# An antibody interface on a BamA POTRA domain

A surface that mixes hydrocarbon with amides and charges poses a chemical problem: a binder must cover the nonpolar parts while repaying the polar groups for the water they lose. Here that surface belonged to a POTRA domain of the outer membrane protein assembly factor BamA from Haemophilus influenzae.

Target sequence: SIISDVKIKGNSVIPTEALKQNLDANGFKVGDVLIREKLNEFAKSVKEHYASVGRYNATVEPIVNTLPNNRAEILIQINED

The binder was an antibody Fv, with its heavy chain (HC) and light chain (LC) each numbered sequentially.

Starting design: VH: EVQLVQSGAEVKKPGASVKVSCKASGYFLTNAYIHWVRQAPGQGLEWMGRIYDGDGTPNYAQKFQGRVTMTRDTSISTAYMELSRLRSDDTAVYYCARLRSGYWGQGTLVTVSS VL: QSVLTQPPSVSEAPRQRVTISCSGSSSNFESMRIHWYQQLPGKAPKLLIYYNDLLEAGVSDRFSGSKSGTSASLAISGLQSEDEADYYCAAEDLSDYYWVFGGGTKLTVL

Predicted complex (target, then binder):
Amino acid sequence: SIISDVKIKGNSVIPTEALKQNLDANGFKVGDVLIREKLNEFAKSVKEHYASVGRYNATVEPIVNTLPNNRAEILIQINED
Amino acid sequence: EVQLVQSGAEVKKPGASVKVSCKASGYFLTNAYIHWVRQAPGQGLEWMGRIYDGDGTPNYAQKFQGRVTMTRDTSISTAYMELSRLRSDDTAVYYCARLRSGYWGQGTLVTVSS
Amino acid sequence: QSVLTQPPSVSEAPRQRVTISCSGSSSNFESMRIHWYQQLPGKAPKLLIYYNDLLEAGVSDRFSGSKSGTSASLAISGLQSEDEADYYCAAEDLSDYYWVFGGGTKLTVL
């Protein structure tokens, strides 16, 4: 699938701009081919960052919404603890 | 905010080496490529190579193979480019960049003169 | 080694449209991804267009990109004096892990 949109919800400690920049750099820019395994690895890295600043119960859930014409939308759902 | 901040300008003699640093700051969750691009005075952009933050694997432009070394230190979020056996035509501004993301360091002027 | 050729300069009147070409000498140009950067004097380059024709967030939709065969183009409509800059195409080779920049095009708005 080709990524058509990326949304992030639930974050405030890590600004949305910073998360979008990191998503772009890691291969989740609009227009990239979605690789689900890499998306899960990215979500894990974000969770690890929250732990490094003391938020051990934070959750980072990548949600993929498949669309017609081989497209996908990504939602990164965050609970910062 | 996410920024790439490079080390300061350097003056070198022919035959020496230079090592330029590029520190990522802000909420930077690395595991992507840092590219090095140079620009001689009045000239265009020239790709030198890249390094992957995750495992440190570099890819070098053929022109620089054998003279350039790209490394990184993940503990301080810093990438390095070292260019050896400098000559006067290596005088340029050296940029680090995340090319796909459009983030560029401020540039580091390296002047090679006797 | 791929070579990307751009005209050294282009000029056009305010509010008009200009195109800047980028042509590749390599047989694999069609499989490469083309990006466009704007460089204002004394500044680091700024990404305008990526993956041939996708507009970077925050960049005016007066900028557009296209790619066909061995050529790519950047188009700028509604030219403004602030568009005077150097423009570079870059090609990304996904299989051999290298990038190459074109020689750059100086845009003058007359």

Nothing was measured in a laboratory: structures and outcomes alike were computed. Each design was built on the best so far, the current lead, and compared with it.

## The LC and the target's K29–D32 loop

Changing LC Y to R at position 50 was expected to weaken binding greatly. This framework tyrosine had rested against target K29 and hydrogen-bonded to the backbone of target V30. With arginine, the complex could not be placed reliably. A flexible cation was plausibly a poor substitute for a flat ring beside a lysine.

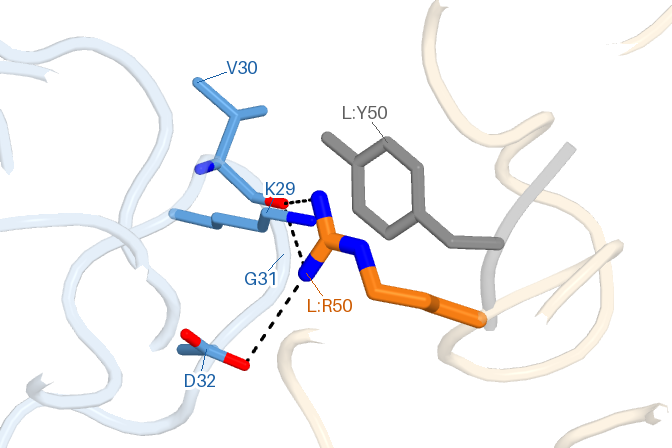
LC Y to R at position 50 near target K29 and V30, with the old side chain gray, the new one orange and target residues blue. In every panel, a dashed line is a polar contact in that particular model; the text counts only contacts that most of the models share.

Pairing LC Y to R at position 50 with LC Y to F at position 51 appeared highly detrimental to predicted binding. LC Y51, in CDR-L2, had covered target G31 and D32 and hydrogen-bonded to D32. No dependable pose emerged, but the arginine alone had already had that effect, so the phenylalanine could not be judged.

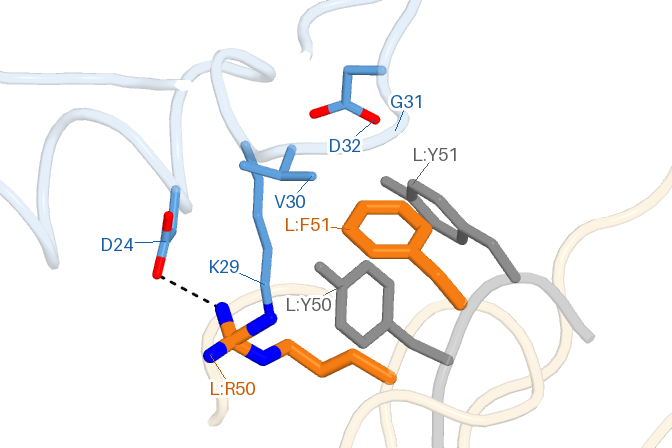
LC Y to R at position 50 and Y to F at position 51, with target D24 and K29–D32.

LC Y to T at position 50 probably made a far worse binder, according to the prediction. The binding geometry was again uncertain. Threonine retained a hydroxyl, but was presumably too short to reach target V30 or cover K29.

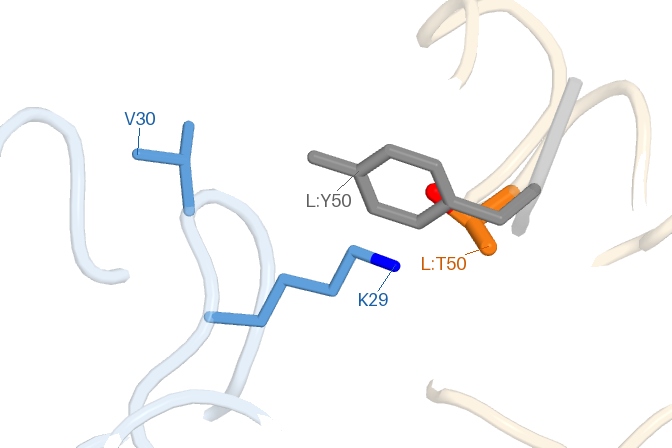
LC Y to T at position 50, with target K29 and V30.

## The HC loops and the target's helices

Upon substitution of HC Y to A at position 27, the complex was predicted to form more readily, and this design became the current lead. The CDR-H1 tyrosine had lain against target V13, I14 and P15. Alanine kept the P15 contact and made a backbone hydrogen bond to target H49. Meanwhile HC F28 gained contact with target S45, and HC T30 hydrogen-bonded to target N22, suggesting that the loop had settled more favorably without the tyrosine.

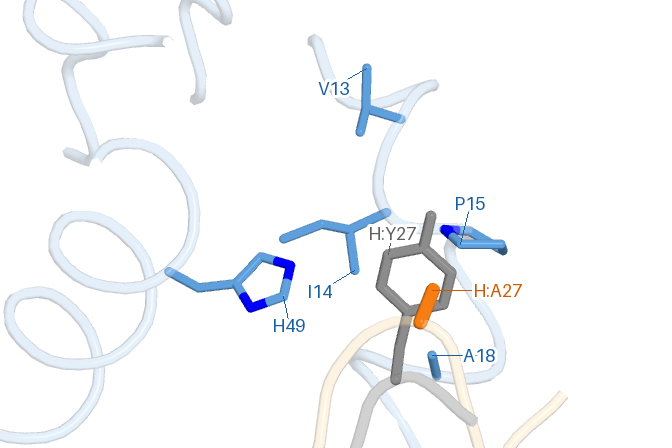
HC Y to A at position 27, with target V13, I14, P15, A18 and H49.

HC Y to L at position 103 was expected to improve binding, and it was carried forward. In the current lead, this CDR-H3 tyrosine had touched target Q21 and hydrogen-bonded to target E17. Leucine kept only the Q21 contact, but HC S101 gained backbone and side-chain hydrogen bonds to Q21. The smaller residue may have let the loop approach that amide more closely.

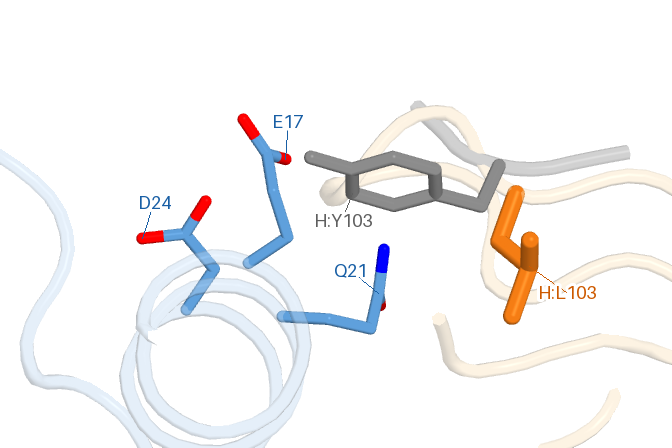
HC Y to L at position 103, with target E17, Q21 and D24.

HC F to W at position 28, together with HC L to F at position 103, appeared strongly detrimental to modelled binding. HC F28 had occupied a largely nonpolar patch formed by target I14, L19, N22, F42, S45, V46 and H49. Tryptophan kept all but S45, and HC F103 added target A25. However, HC A27 lost target P15 and H49, and HC T30 lost its backbone bond to N22. Extra bulk may have displaced CDR-H1, though neither substitution was tested alone.

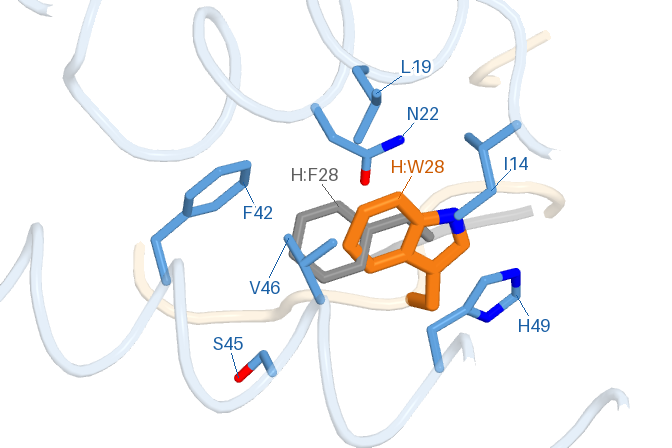
HC F to W at position 28, with the old binder laid onto the new pose and target I14, L19, F42 and V46 among the residues drawn.

## The target's loop and helices together

LC Y to L at position 50 was modelled as probably a much poorer binder, with no trustworthy pose. Leucine offered nonpolar surface for target K29, but had neither an aromatic face nor a hydroxyl for the V30 backbone. Hydrophobicity alone seemed insufficient.

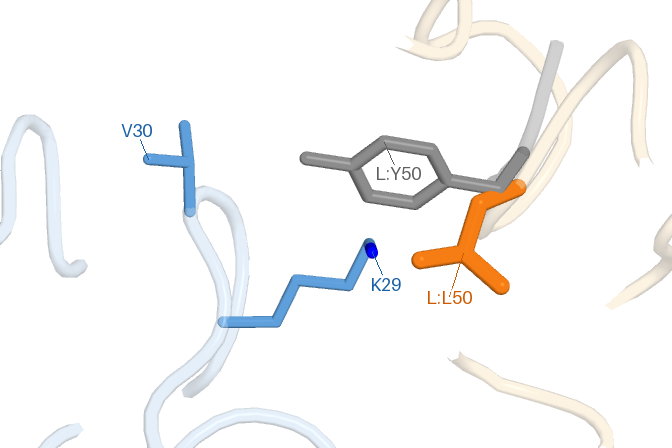
LC Y to L at position 50, with target K29 and V30.

With HC F to N at position 28, the predicted complex formed far less readily. Asparagine left the nonpolar patch and merely grazed target N22. HC A27 and L29 made new backbone bonds to N22, but A27 lost target P15 and H49. Those bonds apparently could not repay the loss of a buried ring.

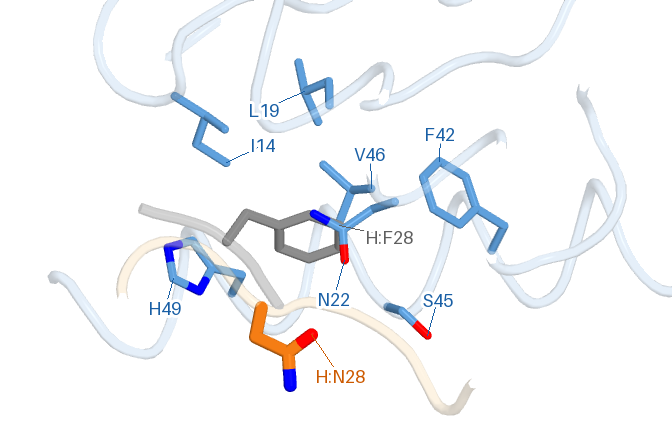
HC F to N at position 28, with target I14, L19, N22, F42, S45, V46 and H49.

LC Y to T at position 51 was expected to weaken binding. The short threonine made no lasting contact where tyrosine had engaged target G31 and D32. HC R100 gained a salt bridge to D32, evidently too little compensation, and HC S101 lost its backbone bond to target Q21.

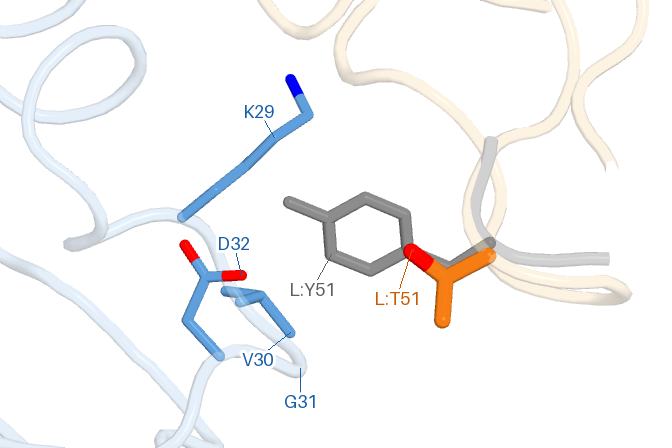
LC Y to T at position 51, with target K29–D32.

Combining HC T to D at position 30 with LC Y to H at position 50 appeared very damaging to predicted binding. HC T30 had hydrogen-bonded to target N22 and N26 and touched F42. The new complex had no reliable pose. Either a charge beside F42 or another loss of LC Y50 could have been responsible.

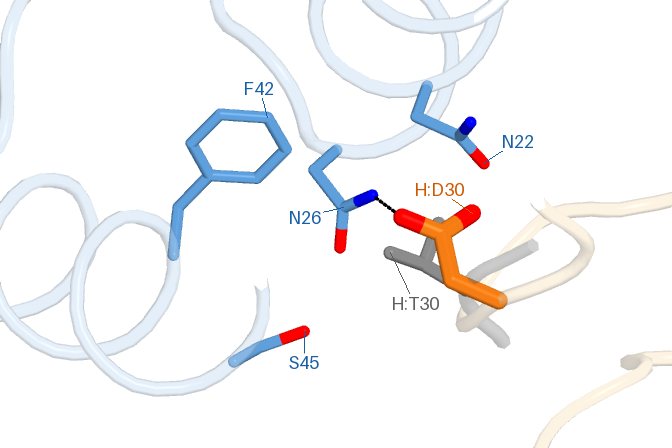
HC T to D at position 30, with target N22, N26, F42 and S45.

HC L to H at position 103 probably gave a worse binder in the model. Histidine kept the contact with target Q21 and added a hydrogen bond, as did the HC V2 backbone. Yet HC S101 lost both its bonds to Q21, and V2 left target A18. As with tyrosine, a polar ring here seemed to come at the expense of S101.

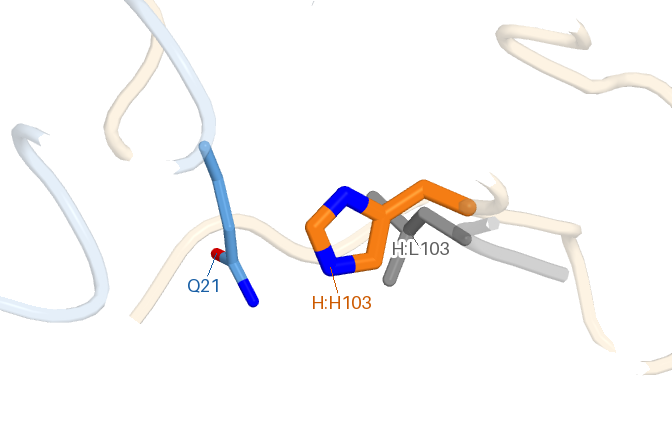
HC L to H at position 103, with target Q21.

Upon substitution of LC Y to F at position 51, the complex was computed to form less readily. The ring still covered target G31 and D32 and also reached K29, but the hydrogen bond to D32 was gone. CDR-H1 shifted too, with HC F28 leaving target F42. Together with the threonine result, this suggested a need for a hydroxyl held at the end of a ring.

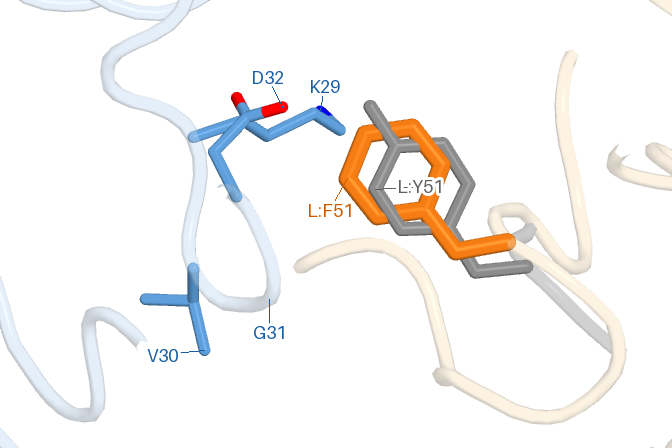
LC Y to F at position 51, with target K29–D32.

HC R to Y at position 100, in CDR-H3, was expected to weaken binding severely. Its backbone hydrogen bond to target K29 survived, so the local contact did not explain the result. Farther away, HC A27 lost target P15 and H49, and HC F28 lost its backbone bond to N22, hinting at an indirect effect on the pose.

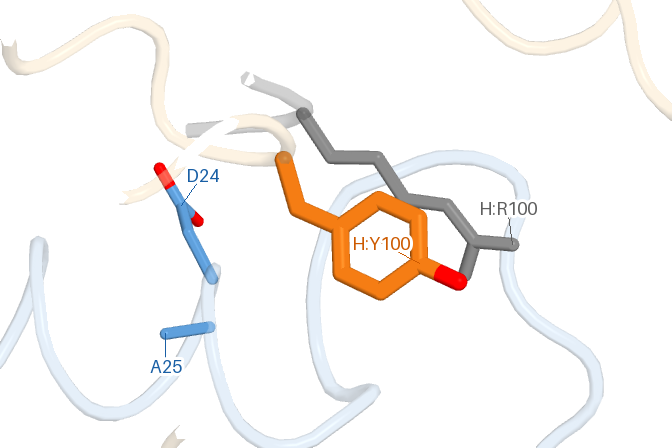
HC R to Y at position 100, with target D24 and A25.

## CDR-H1 and the rim of the site

HC A to F at position 27, with HC N to G at position 31, appeared beneficial to predicted binding, and both entered the current lead. HC F27 lay against target I14, A18, L19, N22 and H49 and made a backbone bond to N22. It largely replaced HC F28 in the patch, while HC L29 gained target N22 and F42. HC G31, like the asparagine, only skimmed the target near N26. Glycine's flexibility may have allowed this rearrangement, but the two contributions could not be separated.

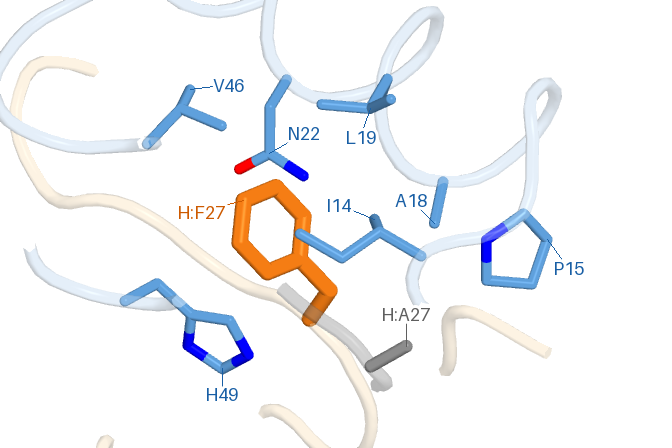
HC A to F at position 27, with target I14, P15, A18, L19, N22, V46 and H49.

LC L to F at position 54, in CDR-L2, was probably neutral for predicted binding and was not kept. Phenylalanine rested on target V30 and G31, which leucine had scarcely reached. Extra contact at this edge seemed to add little.

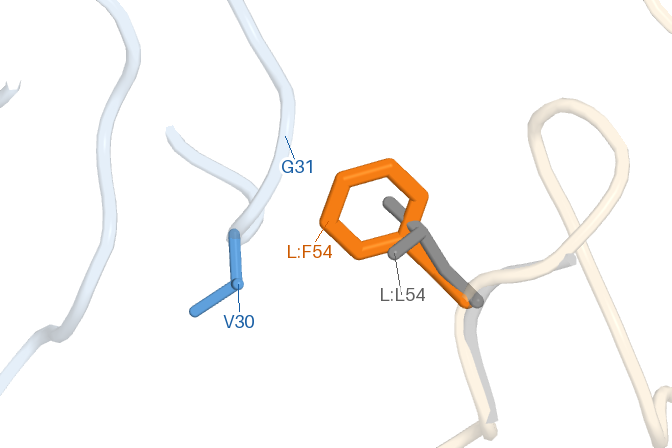
LC L to F at position 54, with target V30 and G31.

After HC F to Q at position 28 and HC G to Q at position 31, the modelled complex formed much less readily. Both positions had only marginal target contact before and after. HC S101 lost contact with target A25, and LC Y50 stopped packing against V30. These small changes did not explain so large a drop, though altered loop shape might have.

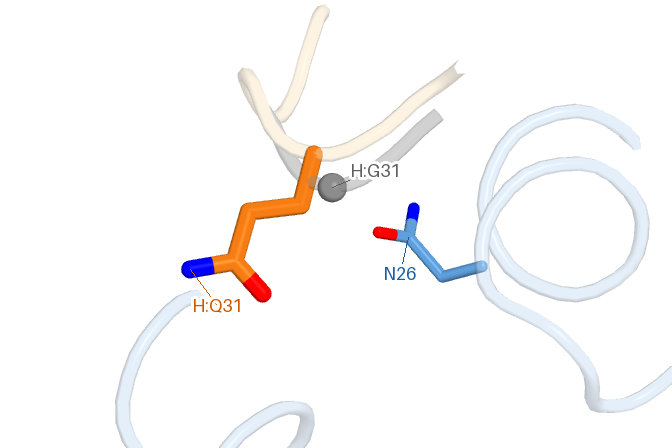
HC G to Q at position 31, with target N26.

HC G to K at position 31 was expected to weaken binding. Lysine, like glycine, only brushed target A25 and N26, and HC S101 again lost A25. A long side chain here may have disturbed the neighboring loops while gaining nothing.

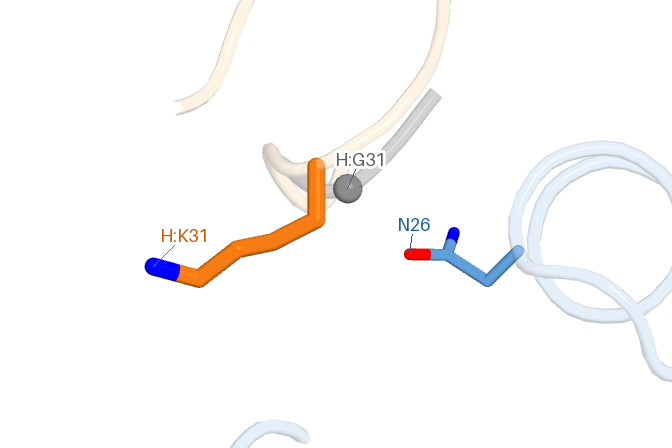
HC G to K at position 31, with target N26.

## What the target wanted

The best design carried HC F27, G31 and L103 with an unchanged LC. It was predicted to bind far better than the starting design, with a confidently modelled interface.

Final design: VH: EVQLVQSGAEVKKPGASVKVSCKASGFFLTGAYIHWVRQAPGQGLEWMGRIYDGDGTPNYAQKFQGRVTMTRDTSISTAYMELSRLRSDDTAVYYCARLRSGLWGQGTLVTVSS VL: QSVLTQPPSVSEAPRQRVTISCSGSSSNFESMRIHWYQQLPGKAPKLLIYYNDLLEAGVSDRFSGSKSGTSASLAISGLQSEDEADYYCAAEDLSDYYWVFGGGTKLTVL

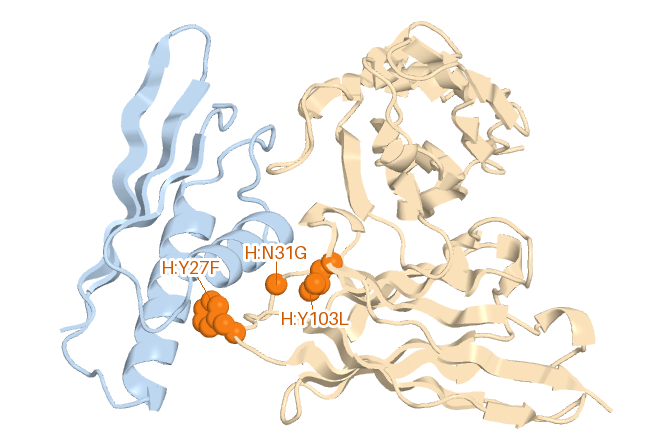
The whole final complex, with the target pale blue, the binder pale orange and side chains that differ from the start as orange spheres.

On the LC, the predictions favored tyrosines at positions 50 and 51, covering the target's K29–D32 loop and hydrogen-bonding to V30 and D32. LC E56 supplied a salt bridge to target K29. On the HC, they favored a phenylalanine in the patch around target I14, L19 and H49, finally supplied by position 27 alongside G31, with backbone bonds from F27 and L29 to target N22. Leucine suited HC position 103, where it accompanied hydrogen bonding between HC S101 and target Q21.

The predictions argued against replacing either LC tyrosine, putting polar rings at HC 103 or long polar side chains at HC 31, and giving up HC R100 or F28, even where their side chains made little direct contact with the target.